User: How does a nanobody grip a site that is mostly loop, where exposed backbone needs polar partners and nearby hydrophobic side chains need cover? The target is a histidine triad (HIT) family protein from Actinomycetota.

Target: MDNDCPFCAIIEGTAPALIVAETADTVAFLDRRPVFKGHTLVVPREHVVTLPELPERLLAPYFASVQGITRAITAGLGAQGTFVAVNNVVSQSVAHLHTHVVPRTKGDGLRGFFWPRTKYADGEAEQYAERIHAAL

Starting nanobody: QVQLVESGGGMVQPGGSLRLSCAASGFLLSYYPMSWVRRAPGKGPEWVSTIGRNGGRTDYADSVKGRFTISRDNAKNTLYLQMNSLKPEDTALYYCAKEDFQSPDELAYWGQGTQVTVSS

Computed backbone of the complex, before any changes:
């Protein structure tokens, strides 16, 4: 469908991929540059760019696949847990929706978030909450 | 260790047919699109054909289109090239090749090749 998308190429079979699971709606495959070994990407077969754009009909099959991969990583790799994340637009290296599922163990060196922390001014948090709620 | 072993080459008259095989070991063929490449005497490598991981997408060089058919049997871990209506210019050493998983822009692994000679 989209020849410039590396994940569409994986889905179509024109690029190499270590496929770990496939469904009618999704493909799951190993990340080529893993955070930890076993780092897996779950993608919709349709070329959908971000989570907000994912059609409602795909929500359940997509996140069922994500859930299945978290279970398989724990059982198959002996991971104690998983880090699950989606980047939308910012830090999204491929413009095709993908959920990262990363194996975790205590002491593995992932220091969580290097994201900067900020503070609200007086009353500012309530204003942010109201603005988000109003946009629902 | 990745191994690719080509076979099925030989001497054939113009207009004849041959079927090449490529046996893969050390990896699952199903993870990779696979290619045939040939090297004629005194020439550099020439891409011949590529097949997708599941066999659904095939591409051919213009010089062989309509005469050659690439196929795969993932259960047998084997790649094939059916060559029909062979011409003297098809004479070459034929290799199967795959990309590396972490560096997919290059055909990183090749076999030893199987010789195809088309002459009267």
């Amino acid at each position: 469908m989209d020849n410039d998308c590396p994940f569409c190429a994986i889905i179509e079979g024109t690029a190499p991929a270590l496929i770990v699971a496939e469904t009618a709606d999704t493909v799951a495959f190993l990340d080529r540059r893993p955070v930890f070994k076993g780092h897996t990407l779950v993608v919709p077969r349709e070329h959908v760019v971000t989570l907000p754009e994912l059609p409602e009909r795909l929500l359940a099959p997509y996140f069922a696949s994500v859930q299945g991969i978290t279970r398989a990583i724990t059982a198959g790799l002996g991971a104690q847990g998983t880090f699950v994340a989606v980047n939308n637009v910012v830090s999204q290296s491929v413009a095709h929706l993908h959920t990262h599922v990363v194996p975790r163990t205590k002491g593995d060196g992932l220091r969580g978030f290097f994201w900067p922390r900020t503070k609200y001014a007086d009353g500012e948090a309530e204003q942010y909450a109201e603005r988000i709620h109003a946009a629902l | 260790q990745v191994q690719l072993v080509e076979s099925g080459g030989g001497m054939v008259q113009p207009g004849g047919s041959l079927r090449l095989s490529c046996a893969a070991s050390g990896f699952l063929l199903s993870y990779y699109p696979m290619s045939w490449v040939r090297r004629a005497p005194g020439k550099g490598p020439e891409w011949v054909s590529t097949i997708g991981r599941n066999g659904g997408r095939t591409d051919y060089a213009d010089s062989v289109k309509g005469r050659f058919t690439i196929s795969r049997d993932n259960a047998k871990n084997t790649l094939y090239l059916q060559m029909n209506s062979l011409k003297p210019e098809d004479t070459a050493l034929y290799y199967c090749a795959k990309e590396d998983f972490q560096s997919p822009d290059e055909l990183a692994y090749w076999g030893q090749g199987t010789q195809v000679t088309v002459s009267s």

Reply: Initially, the binder's CDR1 lies along target residues Thr14 to Leu18, CDR2 hydrogen-bonds to nearby backbone, and CDR3 reaches target Pro16, Leu18, Leu30 and Arg32. Numbering is sequential along each chain, not by an antibody scheme. All structures here are models, and the effects on binding are computed from them rather than measured.

User: In CDR3, Phe101 touches target Leu18, Leu30 and Arg32, and its backbone hydrogen-bonds to Arg32. My colleague expects Phe101Trp to bind more poorly. Is that so?

Reply: No, it is predicted to bind more strongly, and becomes the working design. Tryptophan loses the hydrogen bond but keeps the packing and adds target Pro16 and Asp31. Its larger ring probably covers this partly hydrophobic patch better.

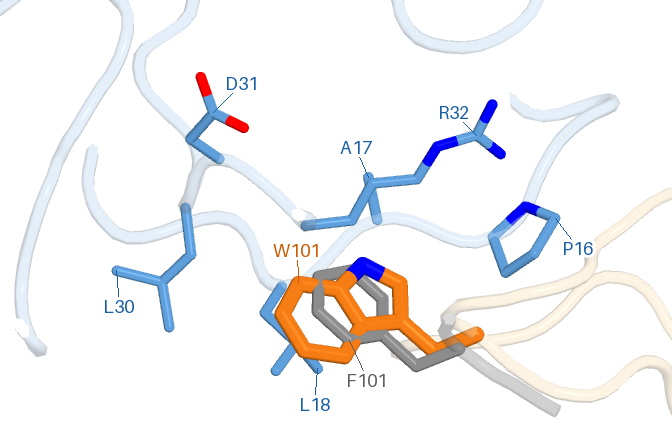
Phe101Trp, with the old side chain gray, the new one orange, and target residues including Leu18, Leu30 and Arg32 blue. These views use one predicted model apiece and draw its polar contacts as dashes; a bond that most other predictions lack is treated as absent in the text.

User: Binder Arg57 forms a salt bridge with target Glu12 and rests on Thr14, while binder Gly56 and Ser103 make no lasting contact. Do Gly56Ile, Arg57Lys and Ser103Asn together improve binding, or are they a liability?

Reply: They improve predicted binding, and all are carried forward. Lys57 touches Glu12 and Thr14 without the salt bridge, and the other two stay off the target, so the contacts don't explain the gain.

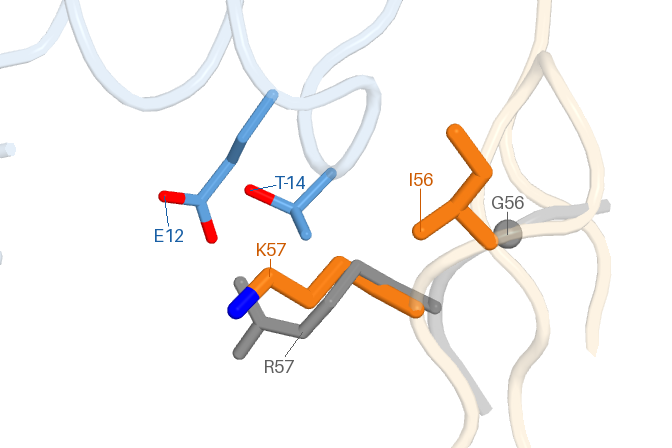
Arg57Lys and Gly56Ile, with target Glu12 and Thr14.

User: Binder Lys57 meets target Glu12 and Thr14, Asp100 grazes target Pro16, and Trp101 covers the leucine patch. Does combining Lys57Gly, Asp100Asn and Trp101Tyr favor binding or disfavor it?

Reply: It strongly disfavors binding in the models, so the working design stays. No reliable arrangement of the complex emerges. Shrinking two contacting side chains may cost packing, but no single substitution can be blamed.

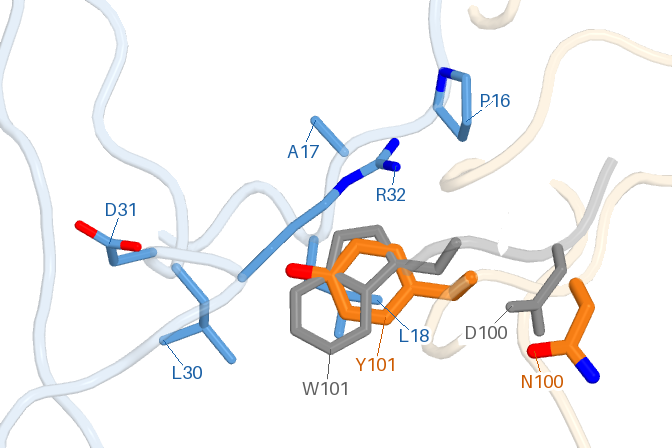
Trp101Tyr and Asp100Asn, with target Pro16, Leu18, Leu30 and Arg32.

User: Binder Tyr32 touches target Pro16, and Pro33 lies against target Thr14 through Pro16. Binder Arg53 hydrogen-bonds to the target backbone at Ile10, Gly13 and Ala15. Do Tyr32Ser, Pro33Val and Arg53Ser make the binder less effective?

Reply: Yes, far less effective by prediction. The variant cannot be placed with confidence, perhaps because packing and hydrogen bonds along the same target loop are disturbed together.

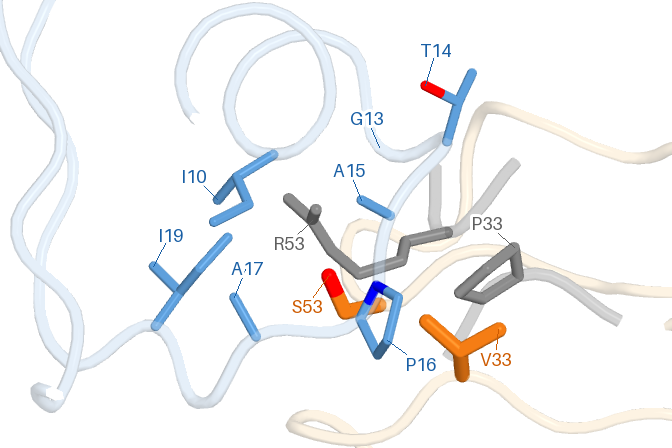
Arg53Ser and Pro33Val, with target Ile10 and Gly13 through Ala17.

User: Binder Asp105 has no stable contact with the target. How would you rate Asp105Gly: helps, hurts, or neutral?

Reply: It helps predicted binding and joins the working design. Gly105 makes no stable contact either, but binder Lys57 gains a salt bridge with target Glu12. The effect seems indirect, possibly through removing a charge or letting CDR3 settle differently.

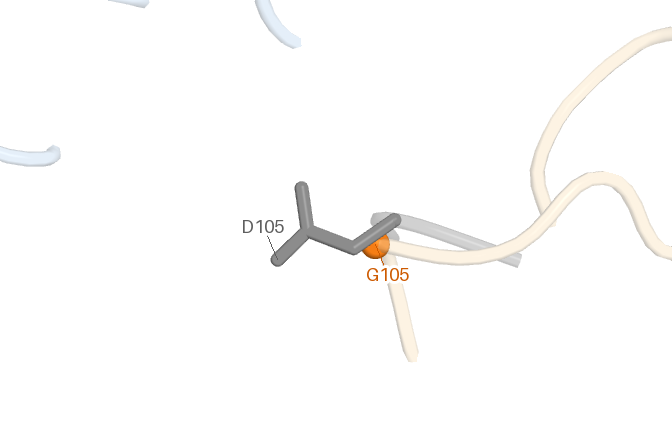
Asp105Gly, with no target residue near enough to show.

User: Lys57 now pairs with target Glu12 and still touches Thr14. Is my colleague justified in expecting weaker binding from Lys57Arg?

Reply: No, computed binding is comparable, and lysine stays. Arginine keeps the salt bridge and the Thr14 contact, suggesting that either long, positive side chain suits this acidic neighbor.

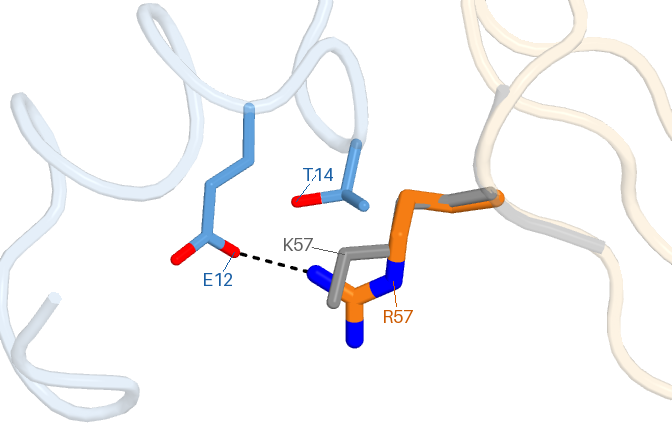
Lys57Arg, with target Glu12 and Thr14.

User: Binder Arg53 holds the target backbone, Asp100 skims target Pro16, and Trp101 contacts target Leu18 and Leu30 through Arg32. Is Arg53Ser with Asp100Lys and Trp101Ser an improvement or a liability?

Reply: A large predicted liability, with no dependable binding geometry. The serines plausibly strip away both polar and hydrophobic anchoring, though the charge reversal may contribute.

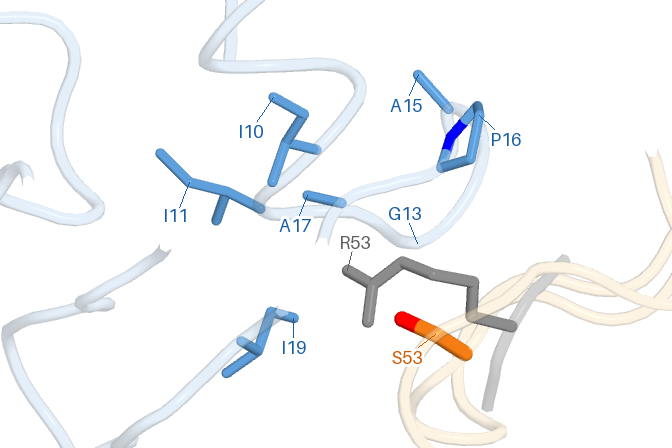
Arg53Ser, with target Ile10, Gly13, Ala15 and Ile19.

User: In CDR3, Pro104 sits against target Pro16 and Arg32. Does Pro104Asp favor binding or disfavor it?

Reply: It heavily disfavors modelled binding. Aspartate forms a salt bridge with Arg32, and binder Trp101 gains contacts, but proline's packing disappears. A new charge pair apparently cannot replace the ring's fit or its restraint on the loop.

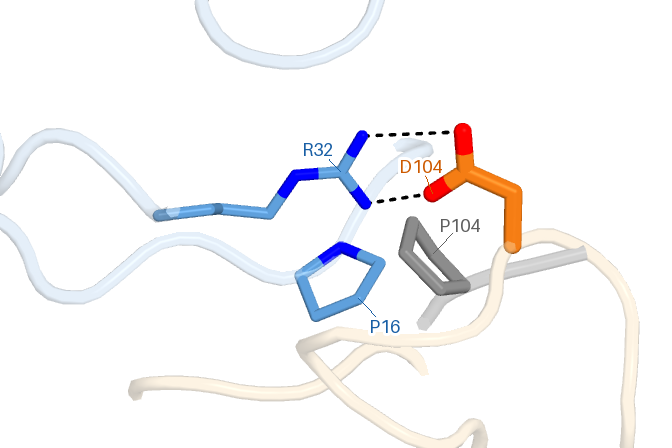
Pro104Asp, with target Pro16 and Arg32.

User: Trp101 spans target Leu18, Leu30, Asp31 and Arg32. Does reverting it with Trp101Phe render the binder less effective?

Reply: Yes, it is predicted to be much less effective. Phenylalanine reaches only Leu18 and Arg32, which supports the idea that this patch needs the broader ring.

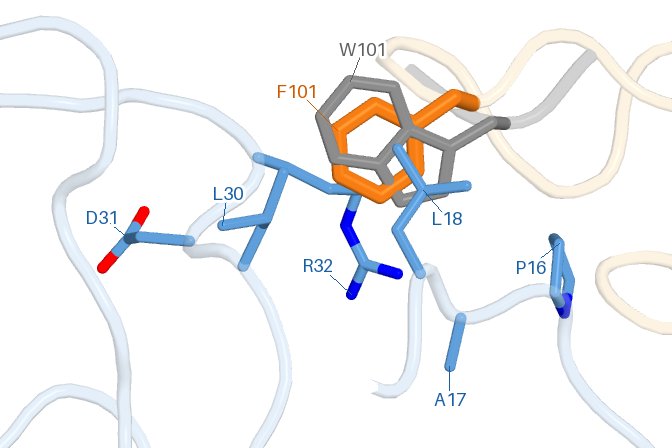
Trp101Phe, with target Leu18, Leu30, Asp31 and Arg32.

User: Binder Tyr31 touches target Ala17 and Leu18 and pairs backbone to backbone with Ala17. Arg53 grips the target loop, and Trp101 the leucine patch. How do Tyr31Val, Arg53Gln and Trp101Ser rate together?

Reply: They hurt predicted binding badly, leaving no trustworthy model of the complex. Large contacting side chains shrink in every CDR, which probably removes too much interface.

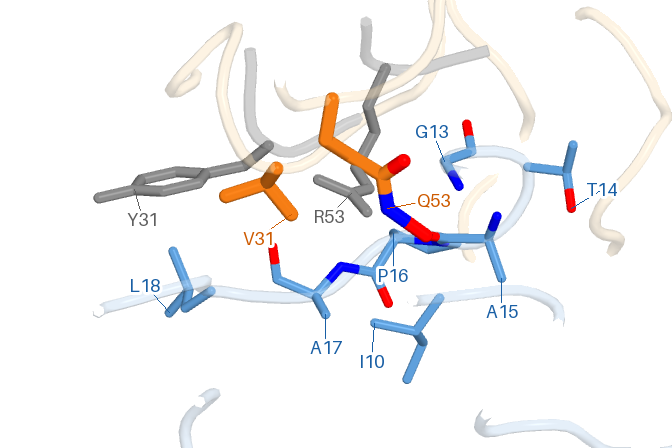
Arg53Gln and Tyr31Val, with target Ile10, Gly13, Ala17 and Leu18.

User: My colleague thinks Tyr31Trp alone, at that contact with target Ala17 and Leu18, should weaken binding. What is your opinion?

Reply: Predicted binding is about the same, so tyrosine stays. Tryptophan keeps those contacts, touches target Ile19 and hydrogen-bonds to its backbone, while binder Trp101 regains its backbone bond to target Arg32. Extra contacts evidently need not bring a gain.

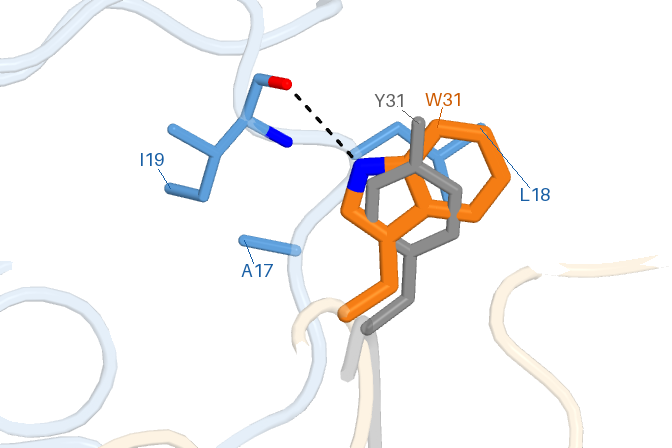
Tyr31Trp, with target Ala17, Leu18 and Ile19.

User: Binder Gly52 brushes target Gly13, Glu99 meets target Pro16, and Pro104 meets target Pro16 and Arg32. Do Gly52Ala, Glu99Met and Pro104Leu improve binding, or are they a liability?

Reply: They are a severe liability in the predictions. Each new residue packs against the same partners, and binder Trp101 gains Pro16 while Lys57 loses target Thr14. These modest shifts don't explain so large a drop.

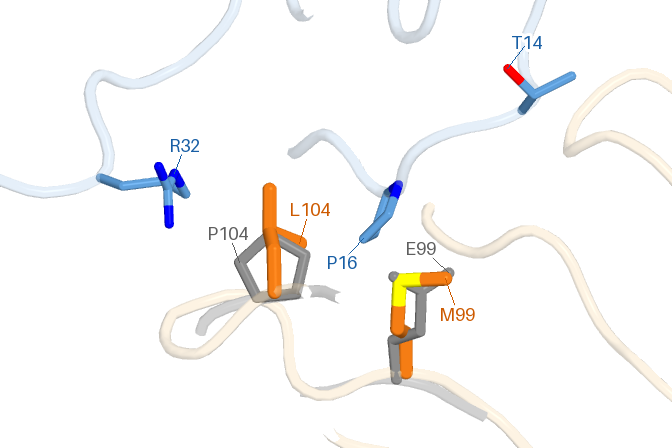
Pro104Leu and Glu99Met, with target Thr14, Pro16 and Arg32.

User: Binder Arg53 bonds to target backbone, Lys57 pairs with target Glu12, and Pro104 rests on target Pro16 and Arg32. Do Arg53Tyr, Lys57His and Pro104Trp favor binding or disfavor it?

Reply: They are expected to disfavor it greatly, and no convincing placement appears. Bulky rings may fit poorly here, and positive charge is lost too.

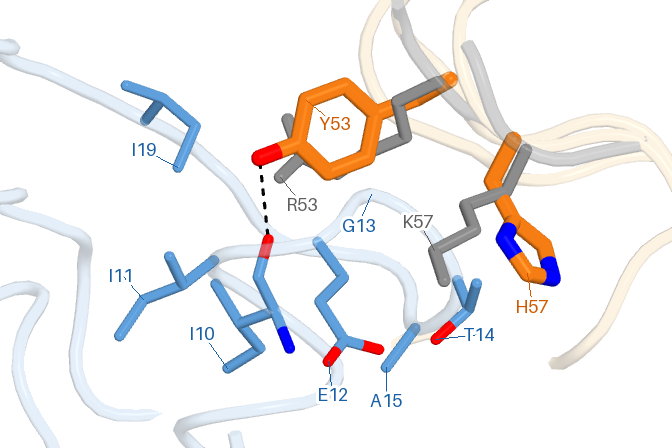
Arg53Tyr and Lys57His, with target Ile10, Glu12, Thr14 and Ala15.

User: Besides its hydrogen bonds, Arg53 lies against target Gly13, Pro16 and Ile19. Does Arg53Ser alone make the binder less effective?

Reply: Yes, predicted binding is weaker, though the drop is smaller than in the combinations containing it. Serine still touches and hydrogen-bonds to Gly13 but loses target Ile10, Ala15, Pro16 and Ile19. It is probably too short to span the loop.

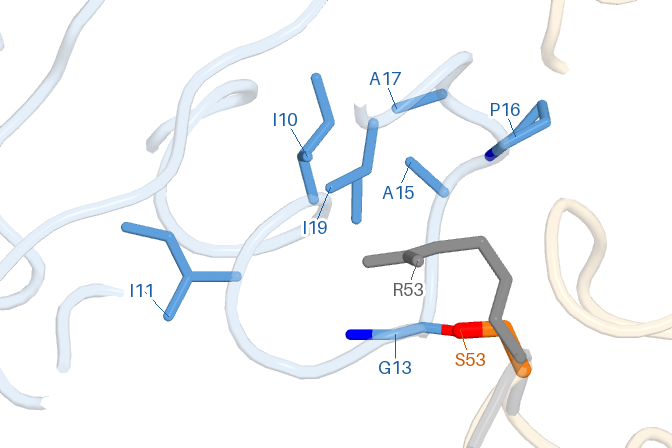
Arg53Ser, with target Ile10, Gly13, Ala15, Pro16 and Ile19.

User: Binder Tyr32, Glu99 and Pro104 all contact target Pro16. Do Tyr32Arg, Glu99Asp and Pro104Val together help, hurt, or change nothing?

Reply: They hurt computed binding sharply. The binder's position becomes uncertain, possibly because the enclosure around Pro16 is disrupted.

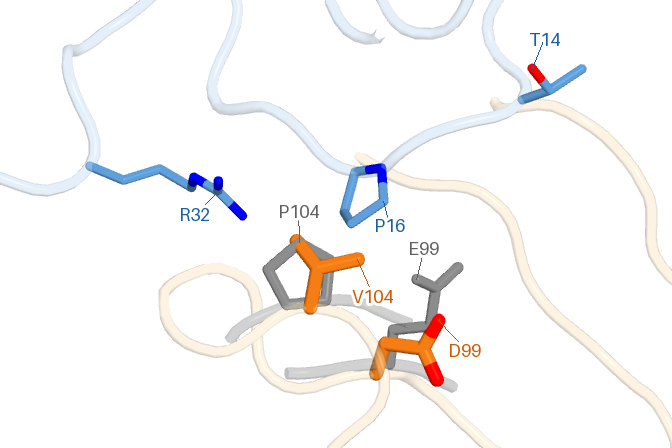
Pro104Val and Glu99Asp, with target Thr14, Pro16 and Arg32.

User: Which design comes out best overall?

Reply: The working design carrying Gly56Ile, Arg57Lys, Phe101Trp, Ser103Asn and Asp105Gly. It is predicted to bind far better than the starting nanobody, with moderate confidence in its interface.

Final sequence: QVQLVESGGGMVQPGGSLRLSCAASGFLLSYYPMSWVRRAPGKGPEWVSTIGRNGIKTDYADSVKGRFTISRDNAKNTLYLQMNSLKPEDTALYYCAKEDWQNPGELAYWGQGTQVTVSS

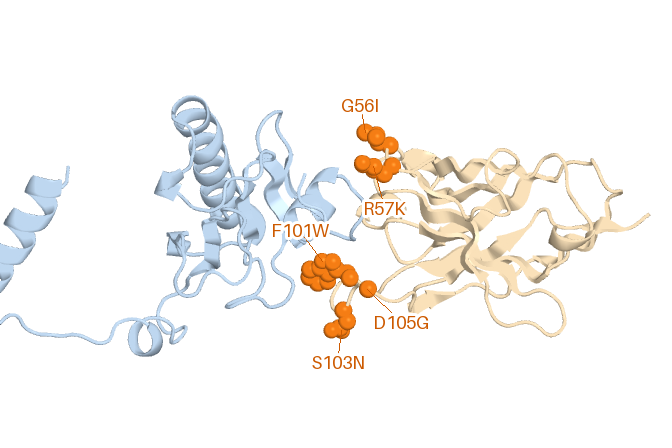
The final complex, with the target pale blue, the binder pale orange, and substituted side chains as orange spheres.

User: What does this target want from a binder?

Reply: The predictions favor a broad aromatic ring at binder position 101, with tryptophan covering target Leu18 and Leu30, and a long hydrogen-bond donor at 53, with arginine reaching the backbone of target Ile10 and Ala15. They favor proline at binder 104, which surrounds target Pro16 together with binder Tyr32, Pro33 and Glu99, although those three are never varied alone. Binder position 57 accepts lysine or arginine opposite target Glu12, and 31 accepts tyrosine or tryptophan. Away from the contacts, glycine is preferred to aspartate at 105.

The models argue against shrinking binder residues 53 or 101, trading Pro104's packing for a salt bridge, or replacing several contacting residues at once.